Exploring a minibinder's interface with a YbaB/EbfC protein

The surface this binder covers is mostly helical: a long, largely hydrophobic face near the target's N terminus, the loop leading into it, and an arginine-bearing helix near the C terminus. It belongs to a YbaB/EbfC DNA-binding family protein from Actinoplanes.

Target sequence: MASEPLLEPGMALERIAAWQEDLGRLATRTRAMSDRLGALRITASDPQRLVELTIDTQGALTDIRFGPGATRHGADTLARAVLATLGDARRQAADRTRRIILESIGPDSAAAREMLSRTAERLGETGVPR

The binder has 84 residues and meets this surface with its first two helices.

Starting sequence: MSKEELKKAYIQSVIEVFKQIMKGFVETGNAEFVKILSIDAKLEGIELVKDLVPDVDEEELSKELQKIADEYIEIKKEIDKAAQ

Backbone model:
């Protein structure tokens, strides 16, 4: 008939309610995190200010401007400056994204670990150091 | 109430709360977030049911929760597509 007694209904409902409350808070924090990430823009420039560019947390270039002295340089020089500045911007975006994720949902969440891993892949960070 | 009726009530309660949780996740940033969060919610829901109903058919429960999660993930994809 019964191999094991079941938890009392009041206690079971209490566990279910606690679970719902915990994940409700996670959803609220994740929504706030998503808004912060969606608003995040990283602007970087090279040391000579030949180029200034802006990316979002997905690494998409949203703005690029060339400084007043840029036209005195060859195309190859400007191209190298753009690529180097983009690399710098991506590192900064990864750092800011990591901080926002950790502040919002904490380091112990499996979701946080997955989001951090995807950020590293998307923004070109090196893998786990050995 | 019978033990079998209580088991069904516990499982159904977790499933209904899981639906409410998924509705909340749809309000997050994008379908990828909904999918990632659903992984945690499903695993926690399965563990909670196993604590309440030790002899639950875990595989069947997992399939049912995943079907629900997939429905909400698809809803979010359609919402995101329409907003582009």
């Amino acid at each position: 008939m019964a191999s094991e007694p079941l938890l009392e209904p009041g206690m079971a409902l209490e566990r279910i309610a606690a679970w719902q409350e915990d994940l409700g808070r996670l959803a609220t924090r994740t929504r706030a995190m998503s808004d912060r990430l969606g608003a995040l823009r990283i602007t970087a420039s090279d040391p000579q200010r030949l180029v200034e560019l802006t990316i979002d947390t997905q690494g998409a270039l949203t703005d690029i401007r060339f400084g007043p002295g840029a036209t005195r340089h060859g195309a190859d020089t400007l191209a190298r400056a753009v690529l180097a500045t983009l690399g710098d911007a991506r590192r900064q975006a990864a750092d800011r994204t990591r901080r926002i994720i950790l502040e919002s949902i904490g380091p112990d969440s499996a979701a946080a670990r997955e989001m951090l891993s995807r950020t590293a892949e998307r923004l070109g960070e090196t893998g786990v150091p050995r | 109430m019978s033990k079998e009726e209580l088991k069904k009530a516990y499982i159904q309660s977790v499933i209904e709360v899981f639906k409410q949780i998924m509705k909340g996740f749809v309000e997050t940033g994008n379908a990828e977030f909904v999918k990632i969060l659903s992984i945690d919610a499903k695993l926690e829901g399965i563990e909670l049911v196993k604590d309440l109903v030790p002899d639950v058919d875990e595989e069947e429960l997992s399939k049912e929760l995943q079907k629900i999660a997939d429905e909400y993930i698809e809803i979010k994809k359609e919402i995101d597509k329409a907003a582009q």

All structures and binding changes here are computed predictions, and none is measured. Every substitution is made in the binder, on the best design so far, called the template.

1. Is the design with glutamine in place of Asp40 predicted to lose or gain affinity? Result: A predicted gain. Asp40, on helix 2, hydrogen bonds to the backbone of target Ala111. Glutamine keeps that bond, adds one to target Ser109 and rests against target Ala110 and Ala111, probably thanks to its longer reach. This becomes the template.

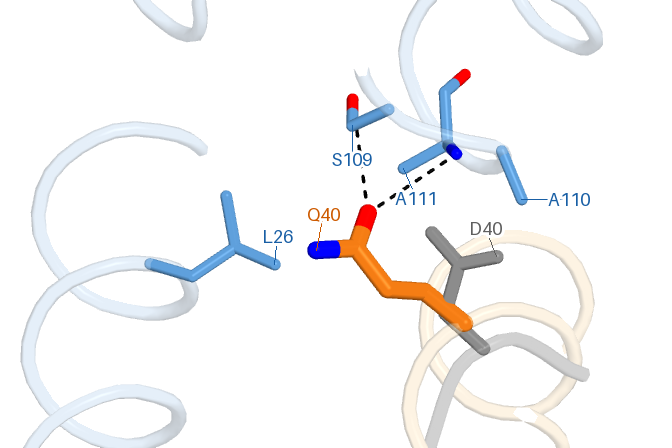
Glutamine (orange) in place of Asp40 (gray), with target Ser109, Ala110 and Ala111 (blue). The close-ups each come from a single predicted structure, whose polar contacts are dashed; the text goes by what most predictions agree on, which may be fewer bonds.

2. What is the net effect on modelled binding of glutamate in place of Lys3 and tyrosine in place of Phe33? Result: Essentially none, so the template stays. Position 3 loses a hydrogen bond to the backbone of target Glu4. On helix 2, tyrosine covers target Thr30, Met33, Ser34 and Met115 as phenylalanine does, suggesting that either ring fits.

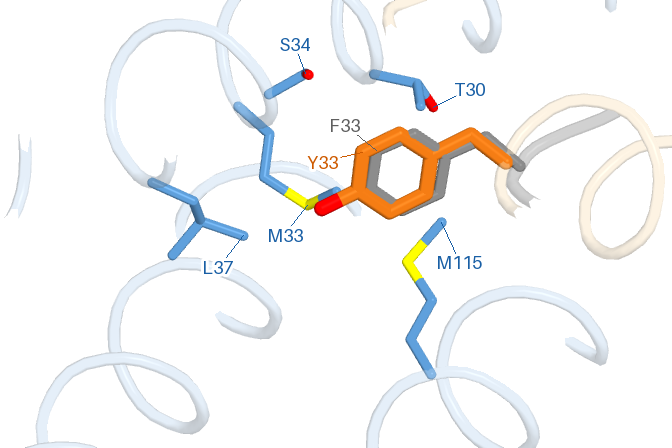
Tyrosine in place of Phe33, with target Thr30, Met33, Ser34 and Met115.

3. Would valine in place of Ile21 be expected to mature affinity? Result: No, predicted affinity stays flat. The smaller helix 1 side chain lets go of target Trp19 but still meets target Gln20 and Leu23. Binder Ala41 also gains contact with that leucine, which may compensate.

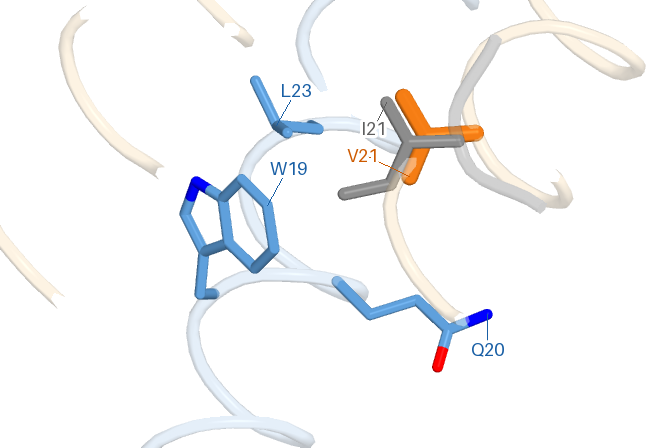
Valine in place of Ile21, with target Trp19, Gln20 and Leu23.

4. Does glutamate in place of Leu37 lower or raise predicted affinity? Result: It lowers it sharply. In the template, this helix 2 leucine lies against target Leu26 and Thr30. The variant cannot be placed reliably on the target, plausibly because burying a charge in that largely nonpolar patch is costly.

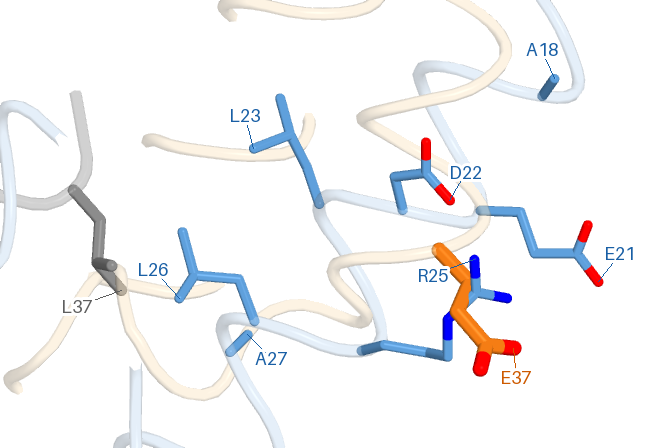
Glutamate in place of Leu37, laid onto the template's pose, with target Leu23, Leu26 and Ala27.

5. How does modelled binding change with aspartate in place of Glu27 and arginine in place of Gln40? Result: A net predicted loss. Binder Asp27 makes a backbone hydrogen bond with target Arg31, but Arg40 lies against target Leu26 and gives up glutamine's bonds to target Ser109 and Ala111. Those lost bonds are the likelier cause, though neither substitution is tested alone.

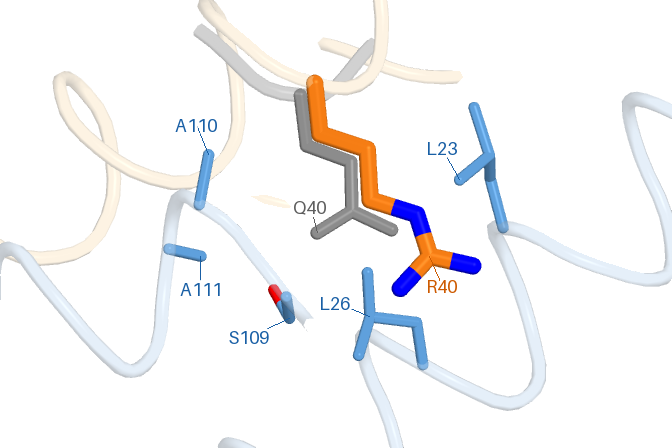
Arginine in place of Gln40, with target Leu26, Ser109 and Ala111.

6. Would tryptophan in place of Glu27 count as affinity-maturing? Result: No, computed affinity holds level. Both side chains only graze target Arg31 from helix 1, so the large ring apparently finds little surface to cover.

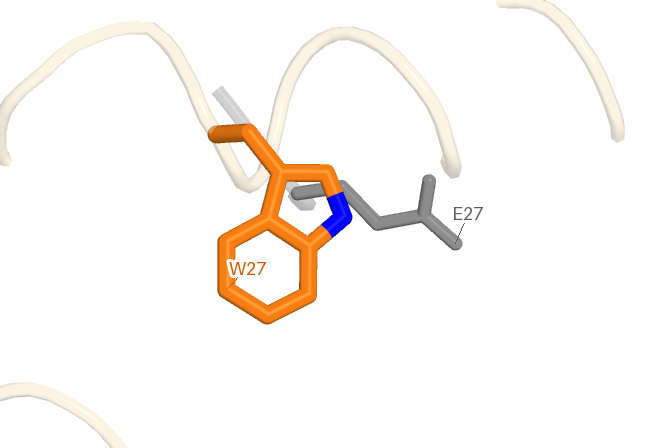
Tryptophan in place of Glu27, with no target residue close enough to draw.

7. Is affinity lost or gained with isoleucine in place of Leu37 and glutamate in place of Gly45? Result: A large loss is predicted. The template's Leu37 contacts target Leu26 and Thr30, while its Gly45 skims target Trp19. No dependable arrangement emerges for the variant. Isoleucine's branching may fit poorly, or glutamate may crowd the target's tryptophan, and the two effects cannot be separated.

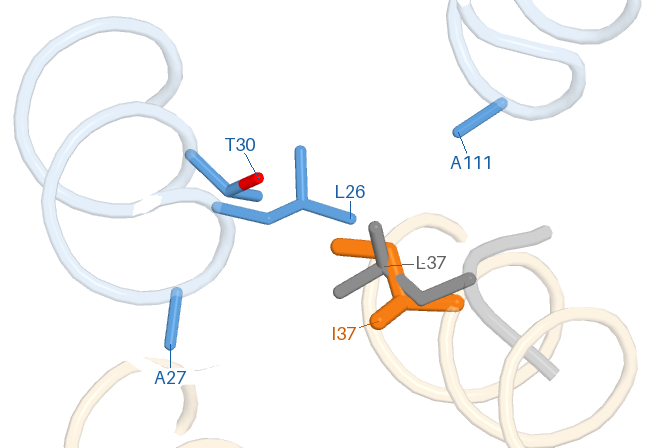
Isoleucine in place of Leu37, with target Leu26, Ala27 and Thr30.

8. What is the net effect of glutamate in place of both Asp51 and Leu52? Result: A large loss in predicted binding. Position 51 has little target contact either way. Leu52, on helix 2, covers target Ala12 and Ile16, whereas its replacement forms a salt bridge with target Arg15. Binder Lys3 and Tyr10 also lose contacts near the target's N terminus. The charge pair seems a poor exchange for hydrophobic packing.

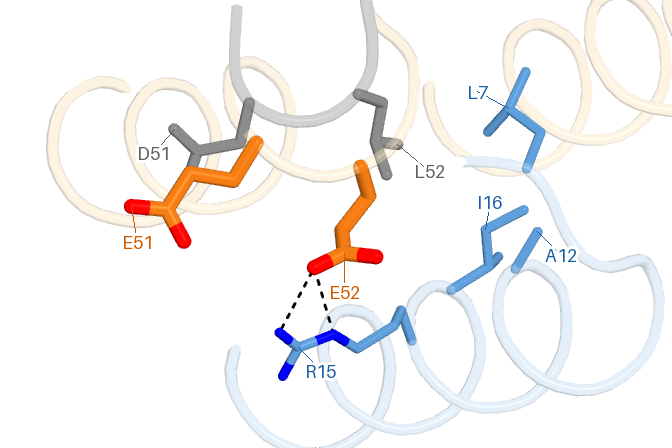
Glutamates in place of Asp51 and Leu52, with target Ala12, Arg15 and Ile16.

9. Would threonine in place of Val17 and proline in place of Phe33 mature affinity? Result: No, predicted affinity erodes severely. In the template, Val17 sits against target Ile16, Trp19 and Gln20, and Phe33 spans two target helices. The variant's position on the target is uncertain. Proline, which removes the aromatic ring and tends to disrupt helices, is the stronger suspect.

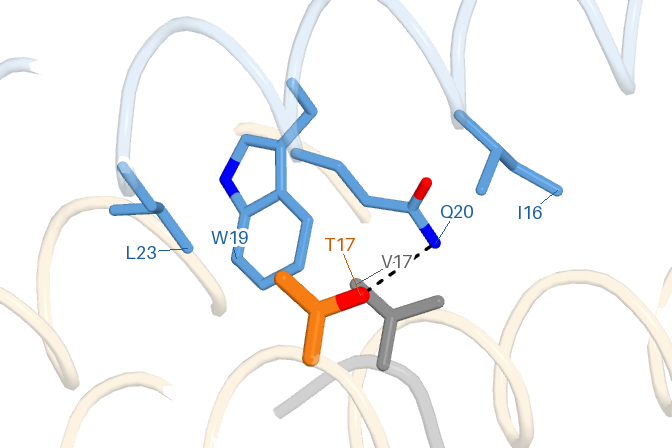
Threonine in place of Val17, with target Ile16, Trp19 and Gln20.

10. Does the design with isoleucine in place of Thr28 and glutamate in place of Lys35 lose or gain affinity? Result: It is predicted to gain. Position 28, on helix 1, shifts its contact from target Arg31 to target Ala27. On helix 2, Glu35 turns a like-charge encounter with target Arg118 into a salt bridge, and binder Glu32 gains one with target Arg122. Either substitution could be responsible, and both enter the template.

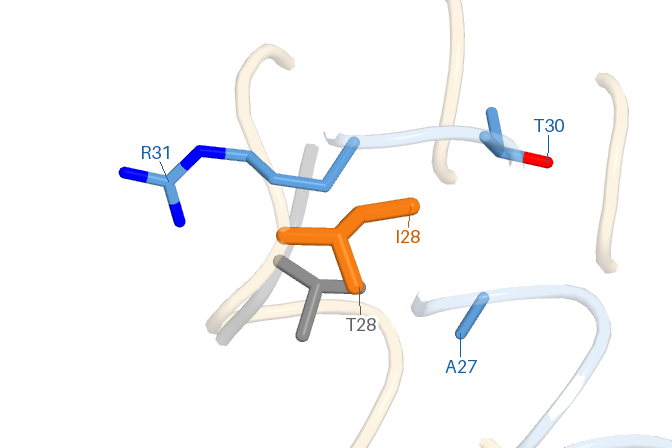
Isoleucine in place of Thr28, with target Ala27, Thr30 and Arg31.

11. What does lysine in place of Leu43 do to binding overall? Result: No net effect is predicted. The helix 2 leucine only brushes target Ala110. Lysine brings its positive charge near target Arg113, but perhaps has enough room and water around it to soften the repulsion.

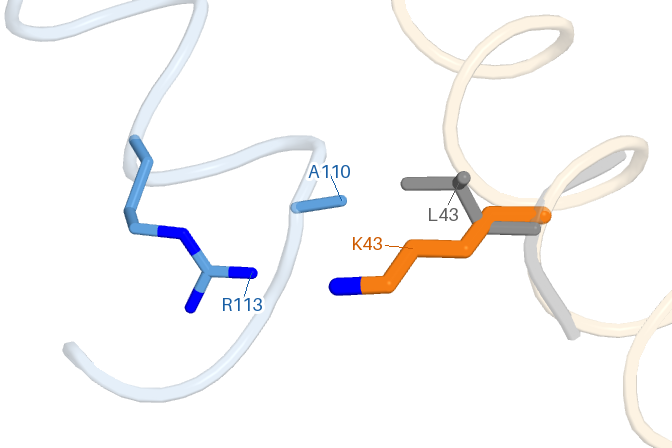
Lysine in place of Leu43, with target Ala110 and Arg113.

12. Is glutamate in place of Lys3, with lysine in place of Phe25, an affinity-maturing change? Result: No, it erodes predicted affinity. Position 3 loses hydrogen bonds to target Ser3 and Glu4, position 25 loses touch with target Leu23, and binder Phe18 and Ile21 part from target Trp19. Since Glu3 is tolerated in design 2, losing the helix 1 ring probably matters more.

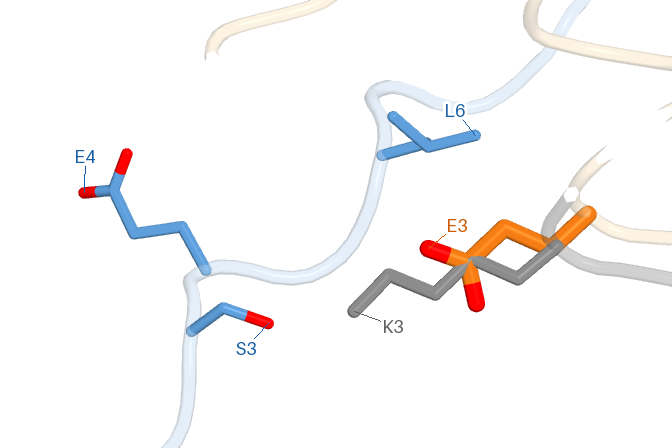
Glutamate in place of Lys3, with target Ser3, Glu4 and Leu6.

13. Does affinity fall or rise with arginine in place of Ala41 and phenylalanine in place of Pro54? Result: Predicted affinity falls steeply. Ala41, on helix 2, lightly touches target Trp19 and Leu23, and Pro54, in a loop, just reaches target Leu6. The variant has no convincing placement. Arginine may be too bulky for the gap, or the loop may need its proline.

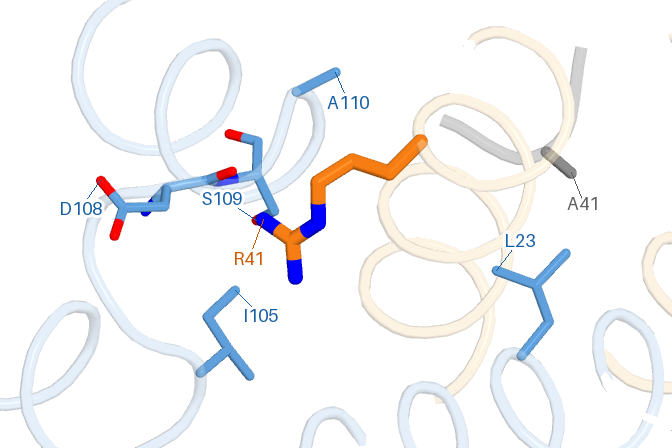
Arginine in place of Ala41, laid onto the template's pose, with target Leu23, Ile105 and Asp108.

14. What is the net effect of aspartate in place of Ser13 and tyrosine in place of Phe18? Result: Modelled binding is about the same. On helix 1, position 13 stays at the fringe of target Ile16, while tyrosine preserves the contact with target Trp19, as might be expected of a similar ring.

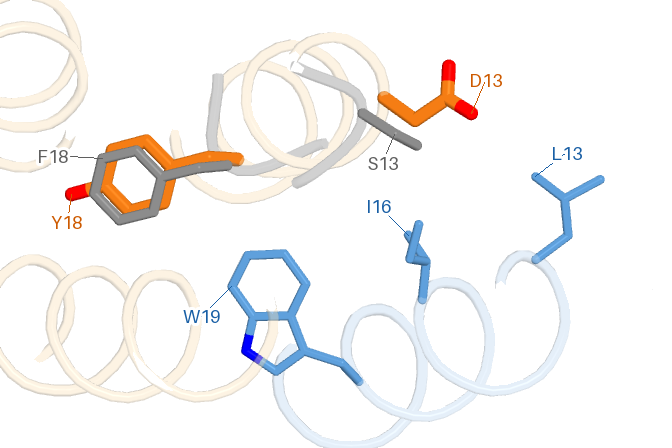
Aspartate in place of Ser13 and tyrosine in place of Phe18, with target Leu13, Ile16 and Trp19.

15. Would tyrosine in place of Glu35 and tryptophan in place of Gly45 improve affinity? Result: No, computed affinity declines. Tyrosine leans on target Glu114 and Arg118 but forfeits the salt bridge. Tryptophan reaches target Trp19, Gln20 and Leu23, while binder Val14, Val17 and Phe18 all lose contact with target Trp19. The added bulk may simply displace existing packing.

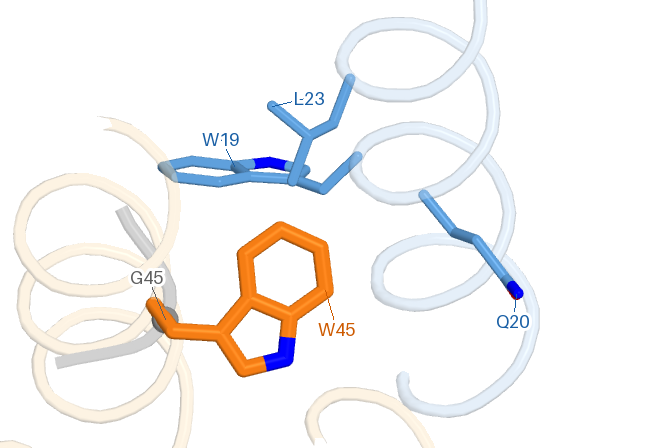
Tryptophan in place of Gly45, with target Trp19, Gln20 and Leu23.

16. Is affinity lost or gained with lysine in place of the binder's Gln20 and alanine in place of Lys76? Result: A gain is predicted. Position 20, on helix 1, hardly meets the target's own Gln20 before or after, and position 76, on helix 3, has no consistent target contact. Binder Ile28 picks up target Thr30 while other packing is lost, so the contacts leave the gain unexplained. Both substitutions join the template.

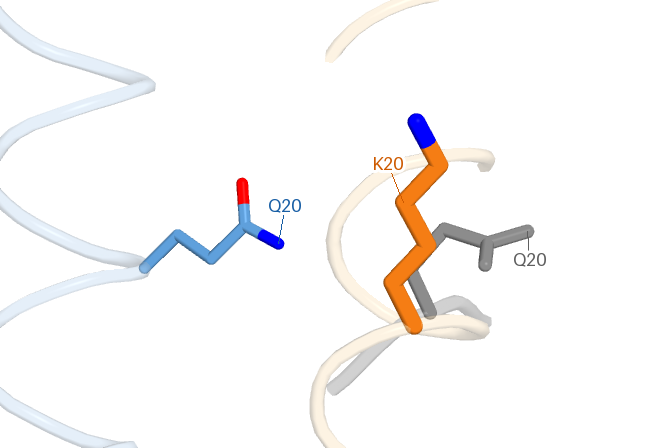
Lysine in place of binder Gln20, with target Gln20.

17. How does binding respond to histidine in place of Phe18 and glutamate in place of Asp51? Result: No net change is predicted. Histidine loosens the contact with target Trp19, while glutamate keeps the salt bridge to target Arg15. This tolerance of Glu51 points to the Leu52 substitution as the likely problem in design 8.

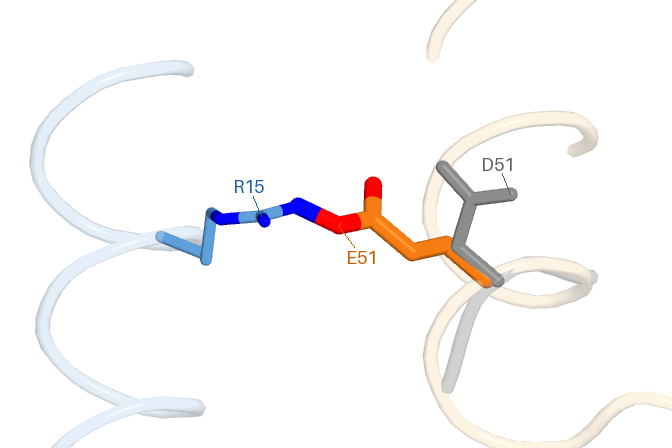
Glutamate in place of Asp51, with target Arg15.

18. Would valine in place of Phe33 and tryptophan in place of Glu44 mature affinity? Result: No, predicted affinity erodes. Valine retains target Thr30 but no longer reaches target Met33, Ser34 or Met115. Position 44, on helix 2, trades a hydrogen bond with target Trp19 for packing against target Asp22, Leu23 and Leu26. Either loss could account for the decline.

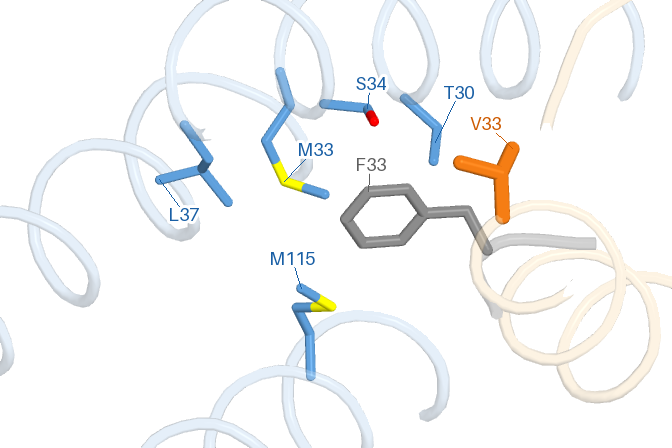
Valine in place of Phe33, with target Thr30, Met33, Ser34 and Met115.

19. Does the design with valine in place of Leu6 and serine in place of Val17 lose or gain affinity? Result: Neither, by prediction. Valine still touches the target's Leu6 but loses its Pro9. Serine gives up target Ile16 and hydrogen bonds to target Gln20, which may offset the reduced packing along helix 1.

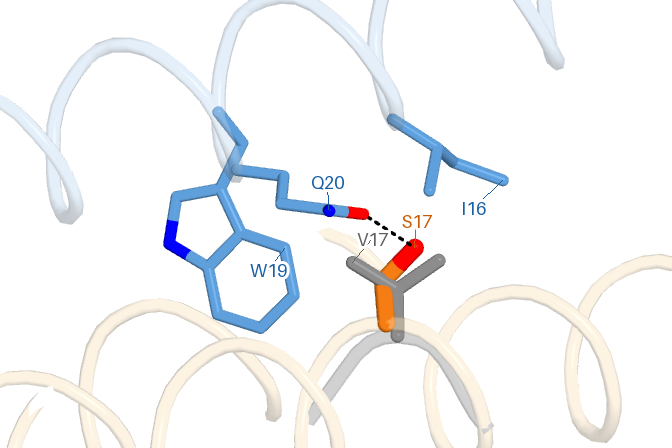
Serine in place of Val17, with target Ile16, Trp19 and Gln20.

The best overall is design 16, with far better predicted binding than the start. It carries lysine in place of Gln20, isoleucine in place of Thr28, glutamate in place of Lys35, glutamine in place of Asp40 and alanine in place of Lys76.

Final sequence: MSKEELKKAYIQSVIEVFKKIMKGFVEIGNAEFVEILSIQAKLEGIELVKDLVPDVDEEELSKELQKIADEYIEIAKEIDKAAQ

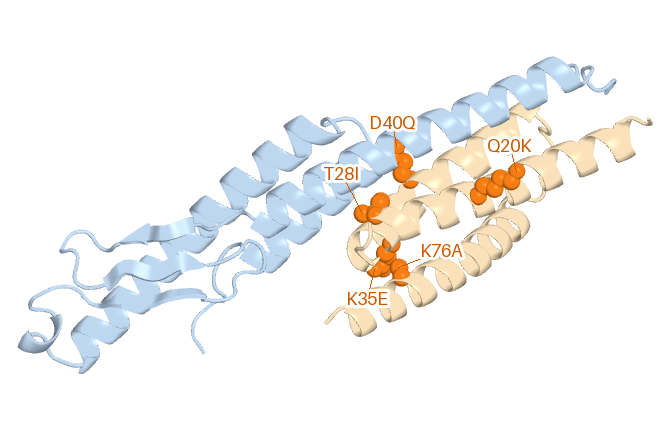
The final complex, with the target pale blue, the binder pale orange and side chains that differ from the start as orange spheres.

Against this target, the predictions favor a hydrophobic strip along its N-terminal helix: binder Leu52 on target Ala12 and Ile16, binder Phe25 on target Leu23 and Ala27, and binder Leu37 on target Leu26 and Thr30. An aromatic ring at binder position 33 extends that strip to target Met115. Around it, they favor glutamine at 40, bonding to target Ser109 and Ala111, and acidic side chains at 32 and 35, facing target Arg118 and Arg122. Binder Glu35 is supported only together with Ile28, as Lys20 is with Ala76.

The predictions leave some freedom at binder positions 17, 18, 21, 27 and 43. They argue most directly against a negative charge at 37. From paired substitutions, they also caution against charges at 25 and 52, proline or a small side chain at 33, arginine at 40, and added bulk at 41, 44 or 45, beside target Trp19.